# Designing a minibinder for a Rhizobium DUF982 protein

The target was a DUF982 domain-containing protein from Rhizobium.

Target sequence: MKRNGLAFRPVGLAMHRIGKYRVVNSVGLAADTLLQHWPTDDGEDFSEAVMACLDGLYDRIPPEDVRAAFIKAAHEANIIVIELVRPAHPRN

Starting binder: SKYEPIRKAVRLFREMRESLDENPEVVKEAFKKMINIINGADDDVFTYLYELFIYFISLLKEESQ

Co-folded model of the target and the binder:
Amino acid sequence: MKRNGLAFRPVGLAMHRIGKYRVVNSVGLAADTLLQHWPTDDGEDFSEAVMACLDGLYDRIPPEDVRAAFIKAAHEANIIVIELVRPAHPRN
Amino acid sequence: SKYEPIRKAVRLFREMRESLDENPEVVKEAFKKMINIINGADDDVFTYLYELFIYFISLLKEESQ
Repeated sequence: MKRNGLAFRPVGLAMHRIGKYRVVNSVGLAADTLLQHWPTDDGEDFSEAVMACLDGLYDRIPPEDVRAAFIKAAHEANIIVIELVRPAHPRN
Repeated sequence: SKYEPIRKAVRLFREMRESLDENPEVVKEAFKKMINIINGADDDVFTYLYELFIYFISLLKEESQ
């Protein structure tokens, strides 16, 4: 959906252990975070996440696929990821 | 690997951002290196590097405002 087509389920990042959090809920914000606020630049998952953001911005993949790549990059960078999403439906 | 050009491009972007207001010669040199990376890229990475470059220009314009 184009008005919210770049939005995805929120991802919390504990950029430091305590006291500094960043909430990322869109492809654009994920790209900005990777490019301007990331502690590393040398990982394969980092590079994949950057490419995924571009794919999302150009409507090649859905925002939720960008989210998945972004979370992998966060794990690679040793950033604690906090998922605040609760299931809206009890389906698996 | 195919990821190395992406990593180098991001590194150059960060150098340009840090130098934007203070050292235009560093920005010009980083720009030249970026073009070389794009020109040397394999087809599967070239499009990403080009799109990333356009995105960098957009971000740098916002930084200078």

Every structure and binding effect described here was computed, and none was measured.

## Helix 3 beside target Y58 and R60

The first design, carrying the binder swap E51->Q, was predicted to bind worse than the start. In helix 3, E51 had rested against target L54 and Y58 and formed a salt bridge with R60. Glutamine kept Y58 but lost L54 and offered R60 only a neutral hydrogen bond, suggesting that the negative charge mattered.

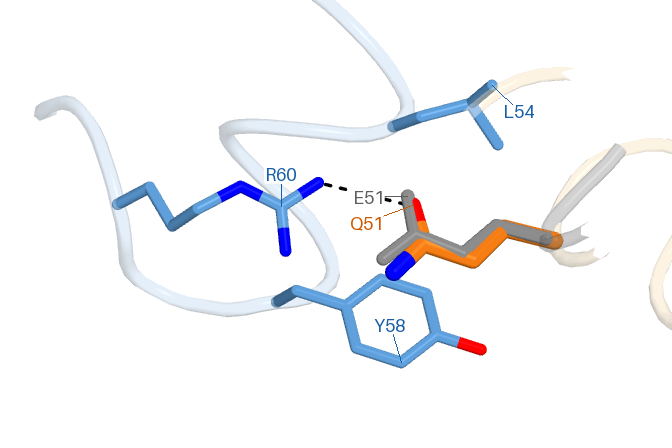
E51->Q, with the old side chain in gray, the new one in orange, and target L54, Y58 and R60 in blue. Only one of the repeated predictions is pictured each time, with dashes for its possible hydrogen bonds; the text goes by what most predictions agree on, which may be fewer bonds.

E51->Y, also made from the start, was far inferior by the score. Tyrosine is bulky and cannot supply the salt bridge to target R60, but the complex could not be modelled reliably, so the cause remained uncertain.

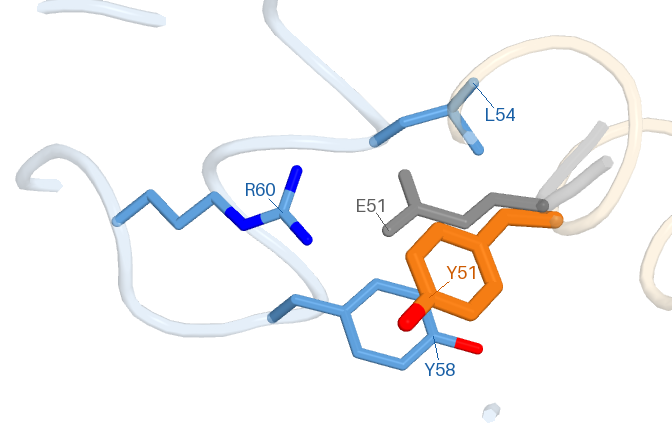
E51->Y beside target L54, Y58 and R60.

## Helices 1 and 3 around target L35 and M51

In helix 1, Y3->F + R7->K + V10->W was predicted to weaken binding greatly. Originally, Y3 had hydrogen-bonded to target E48, R7 had lain along target D41 and D42, and V10 had fitted against target L35 and F46. No dependable binding geometry emerged. Tryptophan may have overfilled the valine's space, although the swaps were not tested separately.

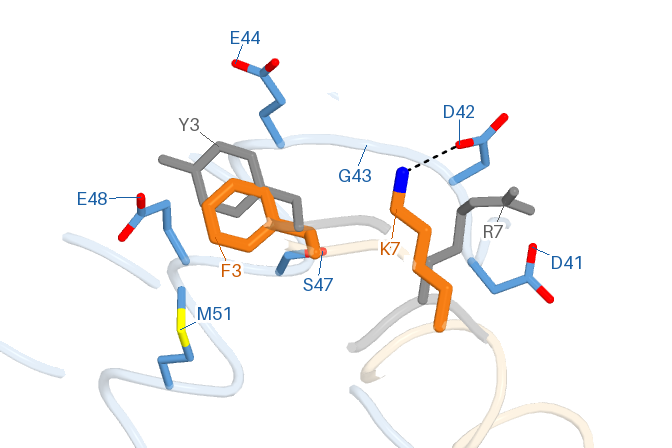
Y3->F and R7->K near target D41, D42, E44, S47, E48 and M51.

The L52->H design underperformed badly in silico. From helix 3, leucine had reached a nonpolar patch formed by target L35, V50 and L54. Histidine could not be placed with confidence; plausibly, its polar ring was costly to bury among side chains offering no hydrogen bonds.

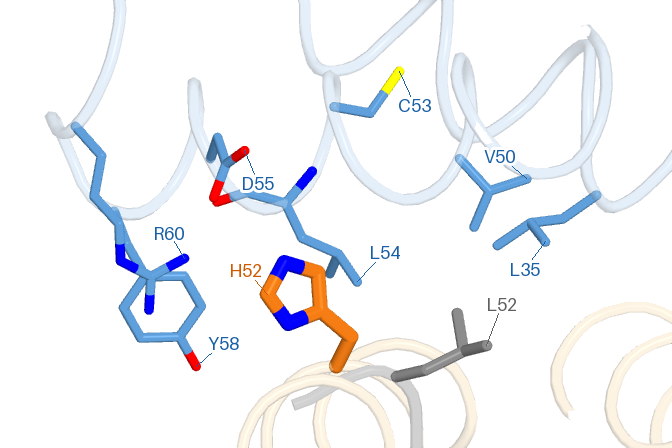
L52->H laid onto the earlier design's pose, near target L35, V50 and L54.

Y3->L left predicted binding about the same and was not kept. Leucine preserved tyrosine's contacts with target S47, E48 and M51, while giving up E44 and the hydrogen bond to E48. New hydrogen bonds, from binder R7 to target S47 and from binder R11 to the target D41 backbone, may have compensated.

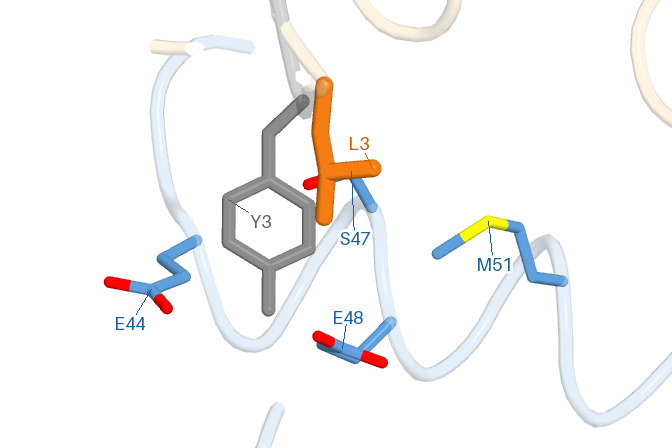
Y3->L against target E44, S47, E48 and M51.

## Helix 1 along target L34 to D42

With K2->I + R14->L, the binder was inferior to the start by the score. K2 had only grazed target E48, whereas isoleucine settled against target M51. R14, however, had hydrogen-bonded to the target backbone at L34, L35 and T40, and leucine merely brushed L35 and D41. A hydrocarbon side chain cannot make such bonds, so their loss was the likelier cause.

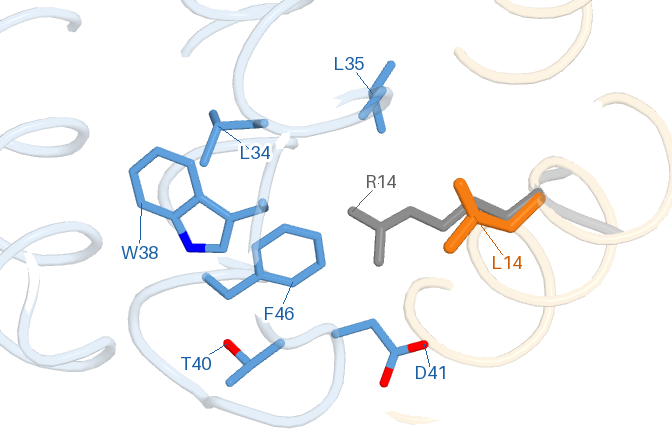
R14->L near target L34, L35, T40 and D41.

F13->N + E51->D was predicted to bind far worse. F13 had covered target L35 and Q36, while E51, over on helix 3, had paired with target R60. The new arrangement was too uncertain to interpret. Asparagine offers less nonpolar surface and aspartate has a shorter reach, so either swap could have contributed.

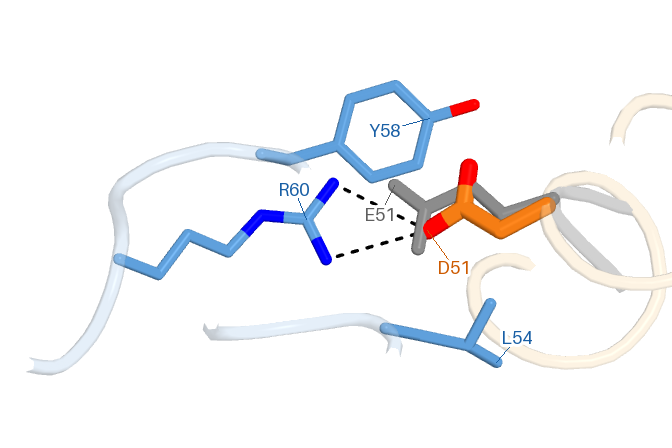
E51->D with target L54, Y58 and R60.

The next design, F13->S + R14->W, underperformed in silico by a wide margin. Serine kept none of F13's contacts. Tryptophan lay against target L35 and D41, but of arginine's backbone hydrogen bonds it retained only the one to L35. Binder L52 also parted from target V50 and L54, suggesting that the disturbance extended to helix 3.

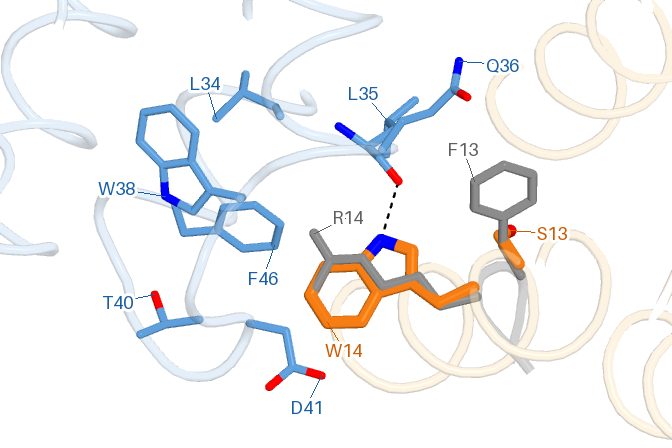
F13->S and R14->W around target L34, L35, Q36, T40 and D41.

R7->S was predicted to strengthen binding and became the best design so far. Arginine had lain against target D41 and D42 without forming a salt bridge, whereas serine hydrogen-bonded to the D41 backbone. A short side chain making a defined bond may have suited this loop better than a long, flexible one, despite the nearby acidic residues.

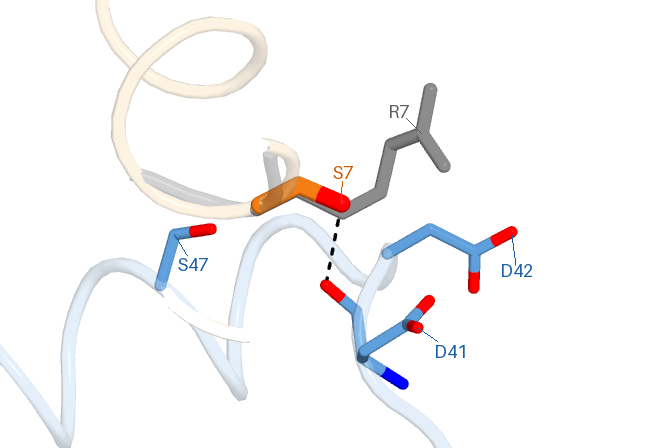
R7->S beside target D41, D42 and S47.

## The aromatic side chains and their neighbors

Added to the S7 design, I6->F + R11->K + Y55->W proved far inferior by the score. Lysine preserved the salt bridge to target D41. F6 kept target S47 and M51 but lost V50, and W55 kept target A31, L35 and L57 but lost M1 and R3. Binder V10 also left target L35. The larger rings may have disturbed the fit, though no single swap could be blamed.

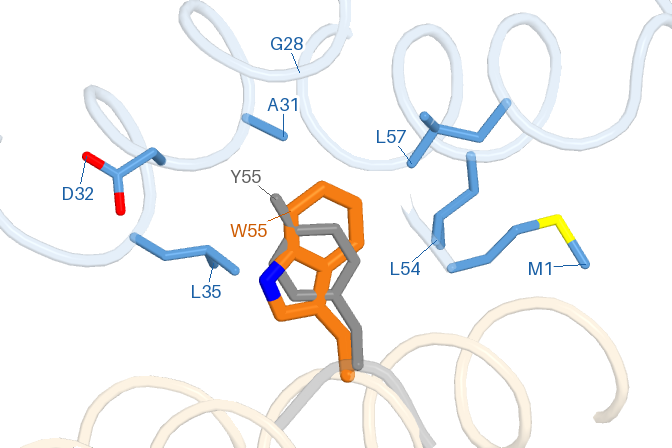
Y55->W among target M1, A31, D32, L35 and L57.

F13->M was predicted to bind worse than the S7 design. Methionine still reached target L35 but no longer Q36. Binder R17 lost its hydrogen bond to the target Q36 backbone, and binder L52 and F56 separated from target L54 and L35, respectively. The rigid ring thus appeared to support contacts beyond its own.

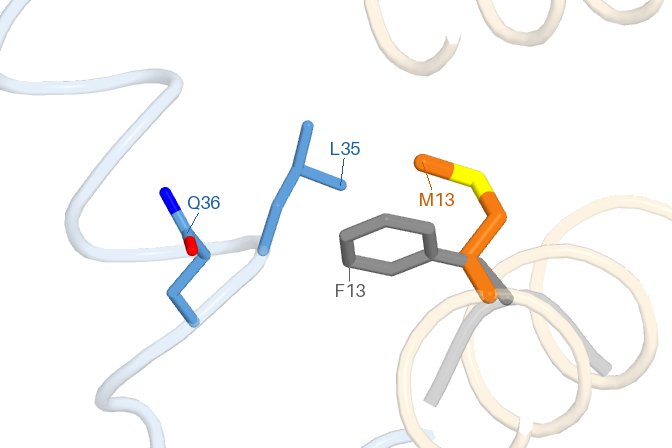
F13->M next to target L35 and Q36.

In helix 3, E51->L + E62->D + E63->V underperformed in silico. Leucine maintained contact with target L54 and Y58 but could not pair with R60. The shorter D62 lost a salt bridge to target R3, and V63 gave up a marginal contact with target Q36. Binder I6 also lost target M51, and binder Y55 lost target M1 and R3. The missing charge pairs were a plausible explanation, consistent with E51->Q.

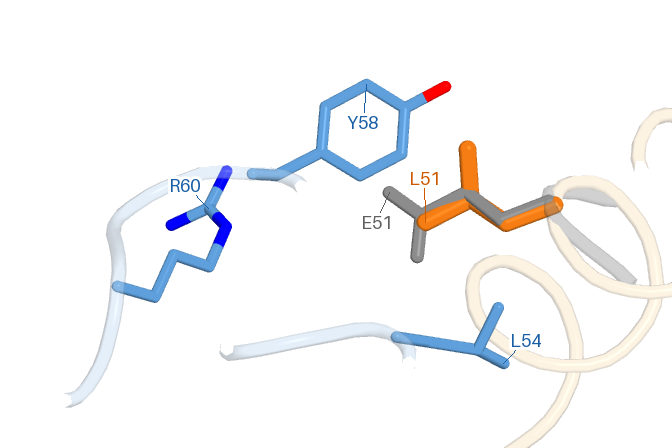
E51->L facing target L54, Y58 and R60.

K2->I + F56->T was superior by the score, and both swaps joined S7 in the best design so far. Isoleucine turned lysine's glancing contact with target M51 into nonpolar packing. Threonine scarcely reached target L35, which phenylalanine had covered, and binder L52 lost target L54. The I2 contact was the visible gain, but its effect was not isolated. Its presence here did add to the suspicion that R14->L had caused the setback when paired with K2->I.

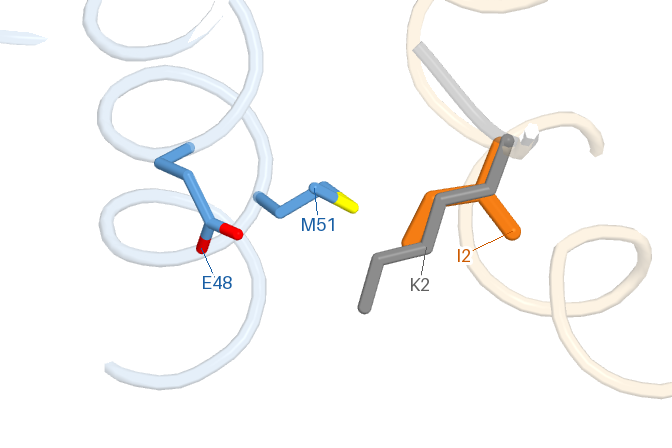
K2->I near target E48 and M51.

On this new background, Y48->M was predicted to weaken binding sharply. The helix 3 tyrosine had spanned target M51, L54 and D55 and hydrogen-bonded to D55; methionine held only M51. Binder E51 lost target L54, while binder L52 traded target V50 for L54. The site seemed to favor a broad ring with a polar tip.

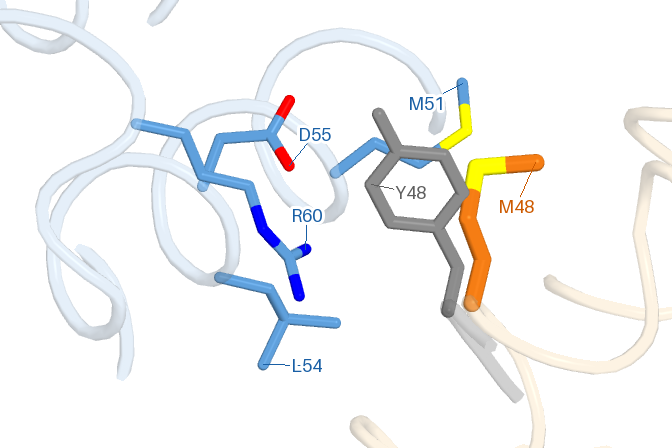
Y48->M with target M51, L54, D55 and R60.

Y55->S gave a design predicted to bind far worse. Tyrosine had nestled among target A31, L35 and L57 and hydrogen-bonded to the G28 backbone. Serine only skimmed target L54, and the salt bridge between binder E62 and target R3 disappeared. A hydroxyl was apparently of little use without the ring's reach and nonpolar surface.

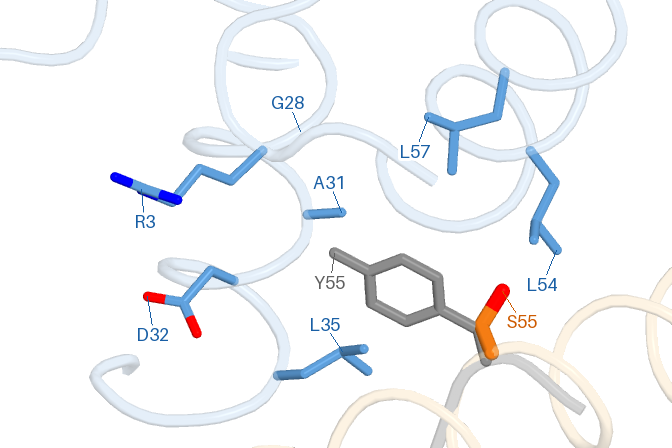
Y55->S amid target G28, A31, L35, L54 and L57.

## The rim of the interface and positions beyond it

E22->K + D43->P + V45->A outperformed the best design so far in silico, and all three swaps were carried forward. Position 22 lay in a loop and the others early in helix 3, and none made steady target contact before or after. The only contact change, binder I6 leaving target M51, did not explain the gain. Proline can suit the start of a helix, and a less negative binder might suit this acidic site, but both ideas were conjecture.

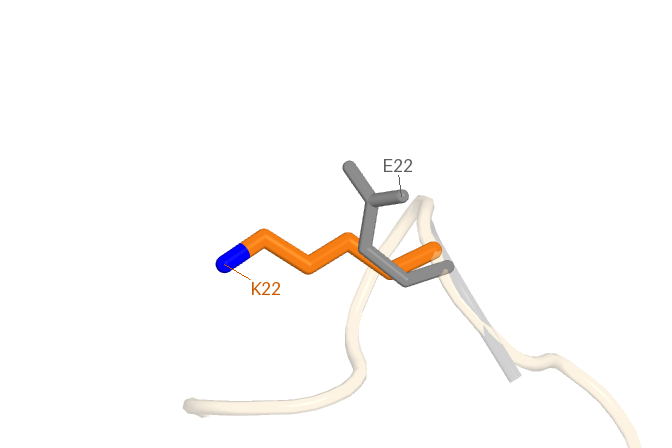
E22->K, with no target residue close enough to be drawn.

Built on that design, I54->P + E63->M was inferior by the score. Neither helix 3 position steadily touched the target in either version. Binder I6 regained target M51, but binder Y55 lost a hydrogen bond to target D32. Proline in mid-helix interrupts backbone hydrogen bonding and may have displaced the adjacent tyrosine.

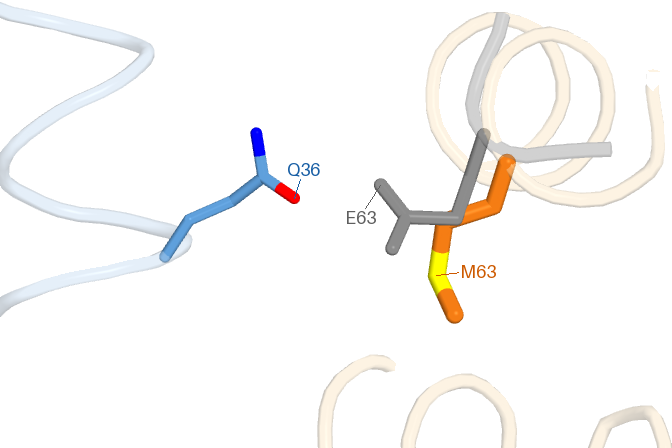
E63->M and target Q36.

Predicted binding was essentially unchanged by P5->D + I54->A + T56->V, which was not adopted. Positions 5 and 54 stayed out of steady contact, and valine, like threonine, only brushed target L35. Binder I6 and S7 gained contacts with target M51 and D42, respectively, while binder V10 lost target L35. These shifts may have cancelled out, and the bulk of binder I54 seemed dispensable here.

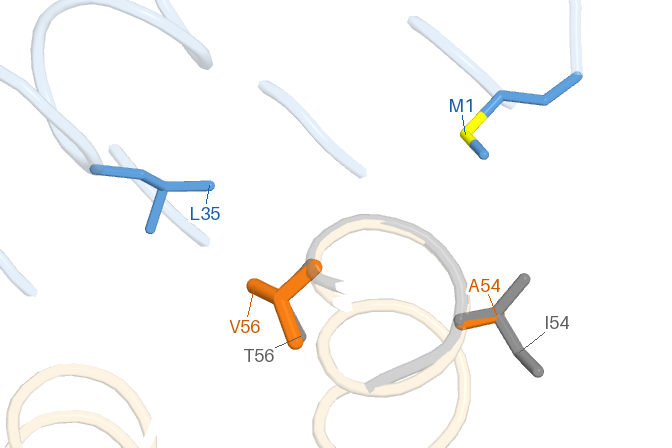
T56->V and I54->A with target M1 and L35.

S7->K + L59->W was predicted to weaken binding. Lysine hydrogen-bonded to the target backbone at D42 instead of D41. On helix 3, L59 had leaned on target L35 and Q36, whereas tryptophan only grazed Q36. Binder Y55 gained a hydrogen bond to target Q36 but left A31 and L57; binder I6 traded target S47 for M51, and binder L52 regained target L54. Either larger side chain could have shifted the fit.

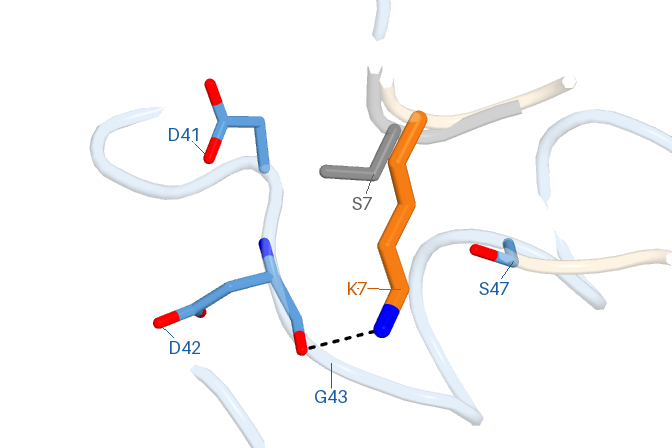
S7->K beside target D41, D42, G43 and S47.

## The interface as a whole

The best design overall carried K2->I + R7->S + E22->K + D43->P + V45->A + F56->T. It was predicted to bind far better than the start, and its interface was modelled with confidence.

Final binder: SIYEPISKAVRLFREMRESLDKNPEVVKEAFKKMINIINGADPDAFTYLYELFIYTISLLKEESQ

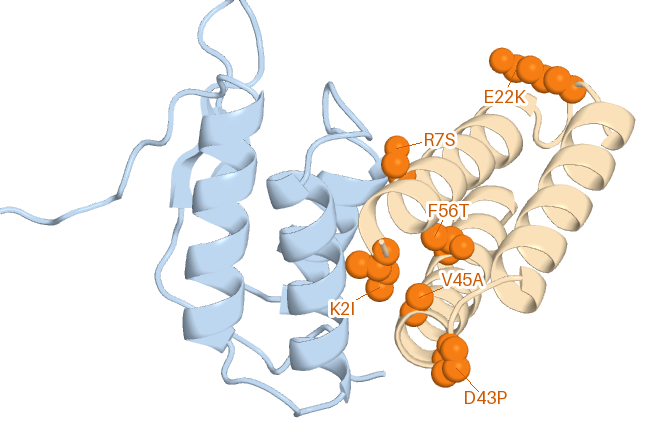
The final complex, with the target in pale blue, the binder in pale orange, and side chains that differ from the start as orange spheres.

The predictions favored a binder that covered the nonpolar surface around target L35, V50, M51 and L54 and made polar bonds at its edges. On binder helix 3, this meant tyrosines at 48 and 55 for both packing and hydrogen bonding, a nonpolar leucine at 52, and glutamate at 51 opposite target R60. Binder L59 and E62 also made contacts, but were changed only alongside other swaps.

On helix 1, the predictions favored a small hydrogen-bonding residue at 7 and an aromatic ring at 13, while position 3 accepted tyrosine or leucine. Less directly, the combined swaps supported arginine at 14 to bond with the target backbone, and aliphatic residues at 2, 6 and 10. A positive charge at 11 paired with target D41.

The changes to avoid, by these predictions, were neutralizing binder E51, putting a polar ring at 52, and removing the rings at 13, 48 or 55. Larger aromatics at 6, 10, 55 or 59 and a mid-helix proline at 54 were also suspect, although each was tested only in combination.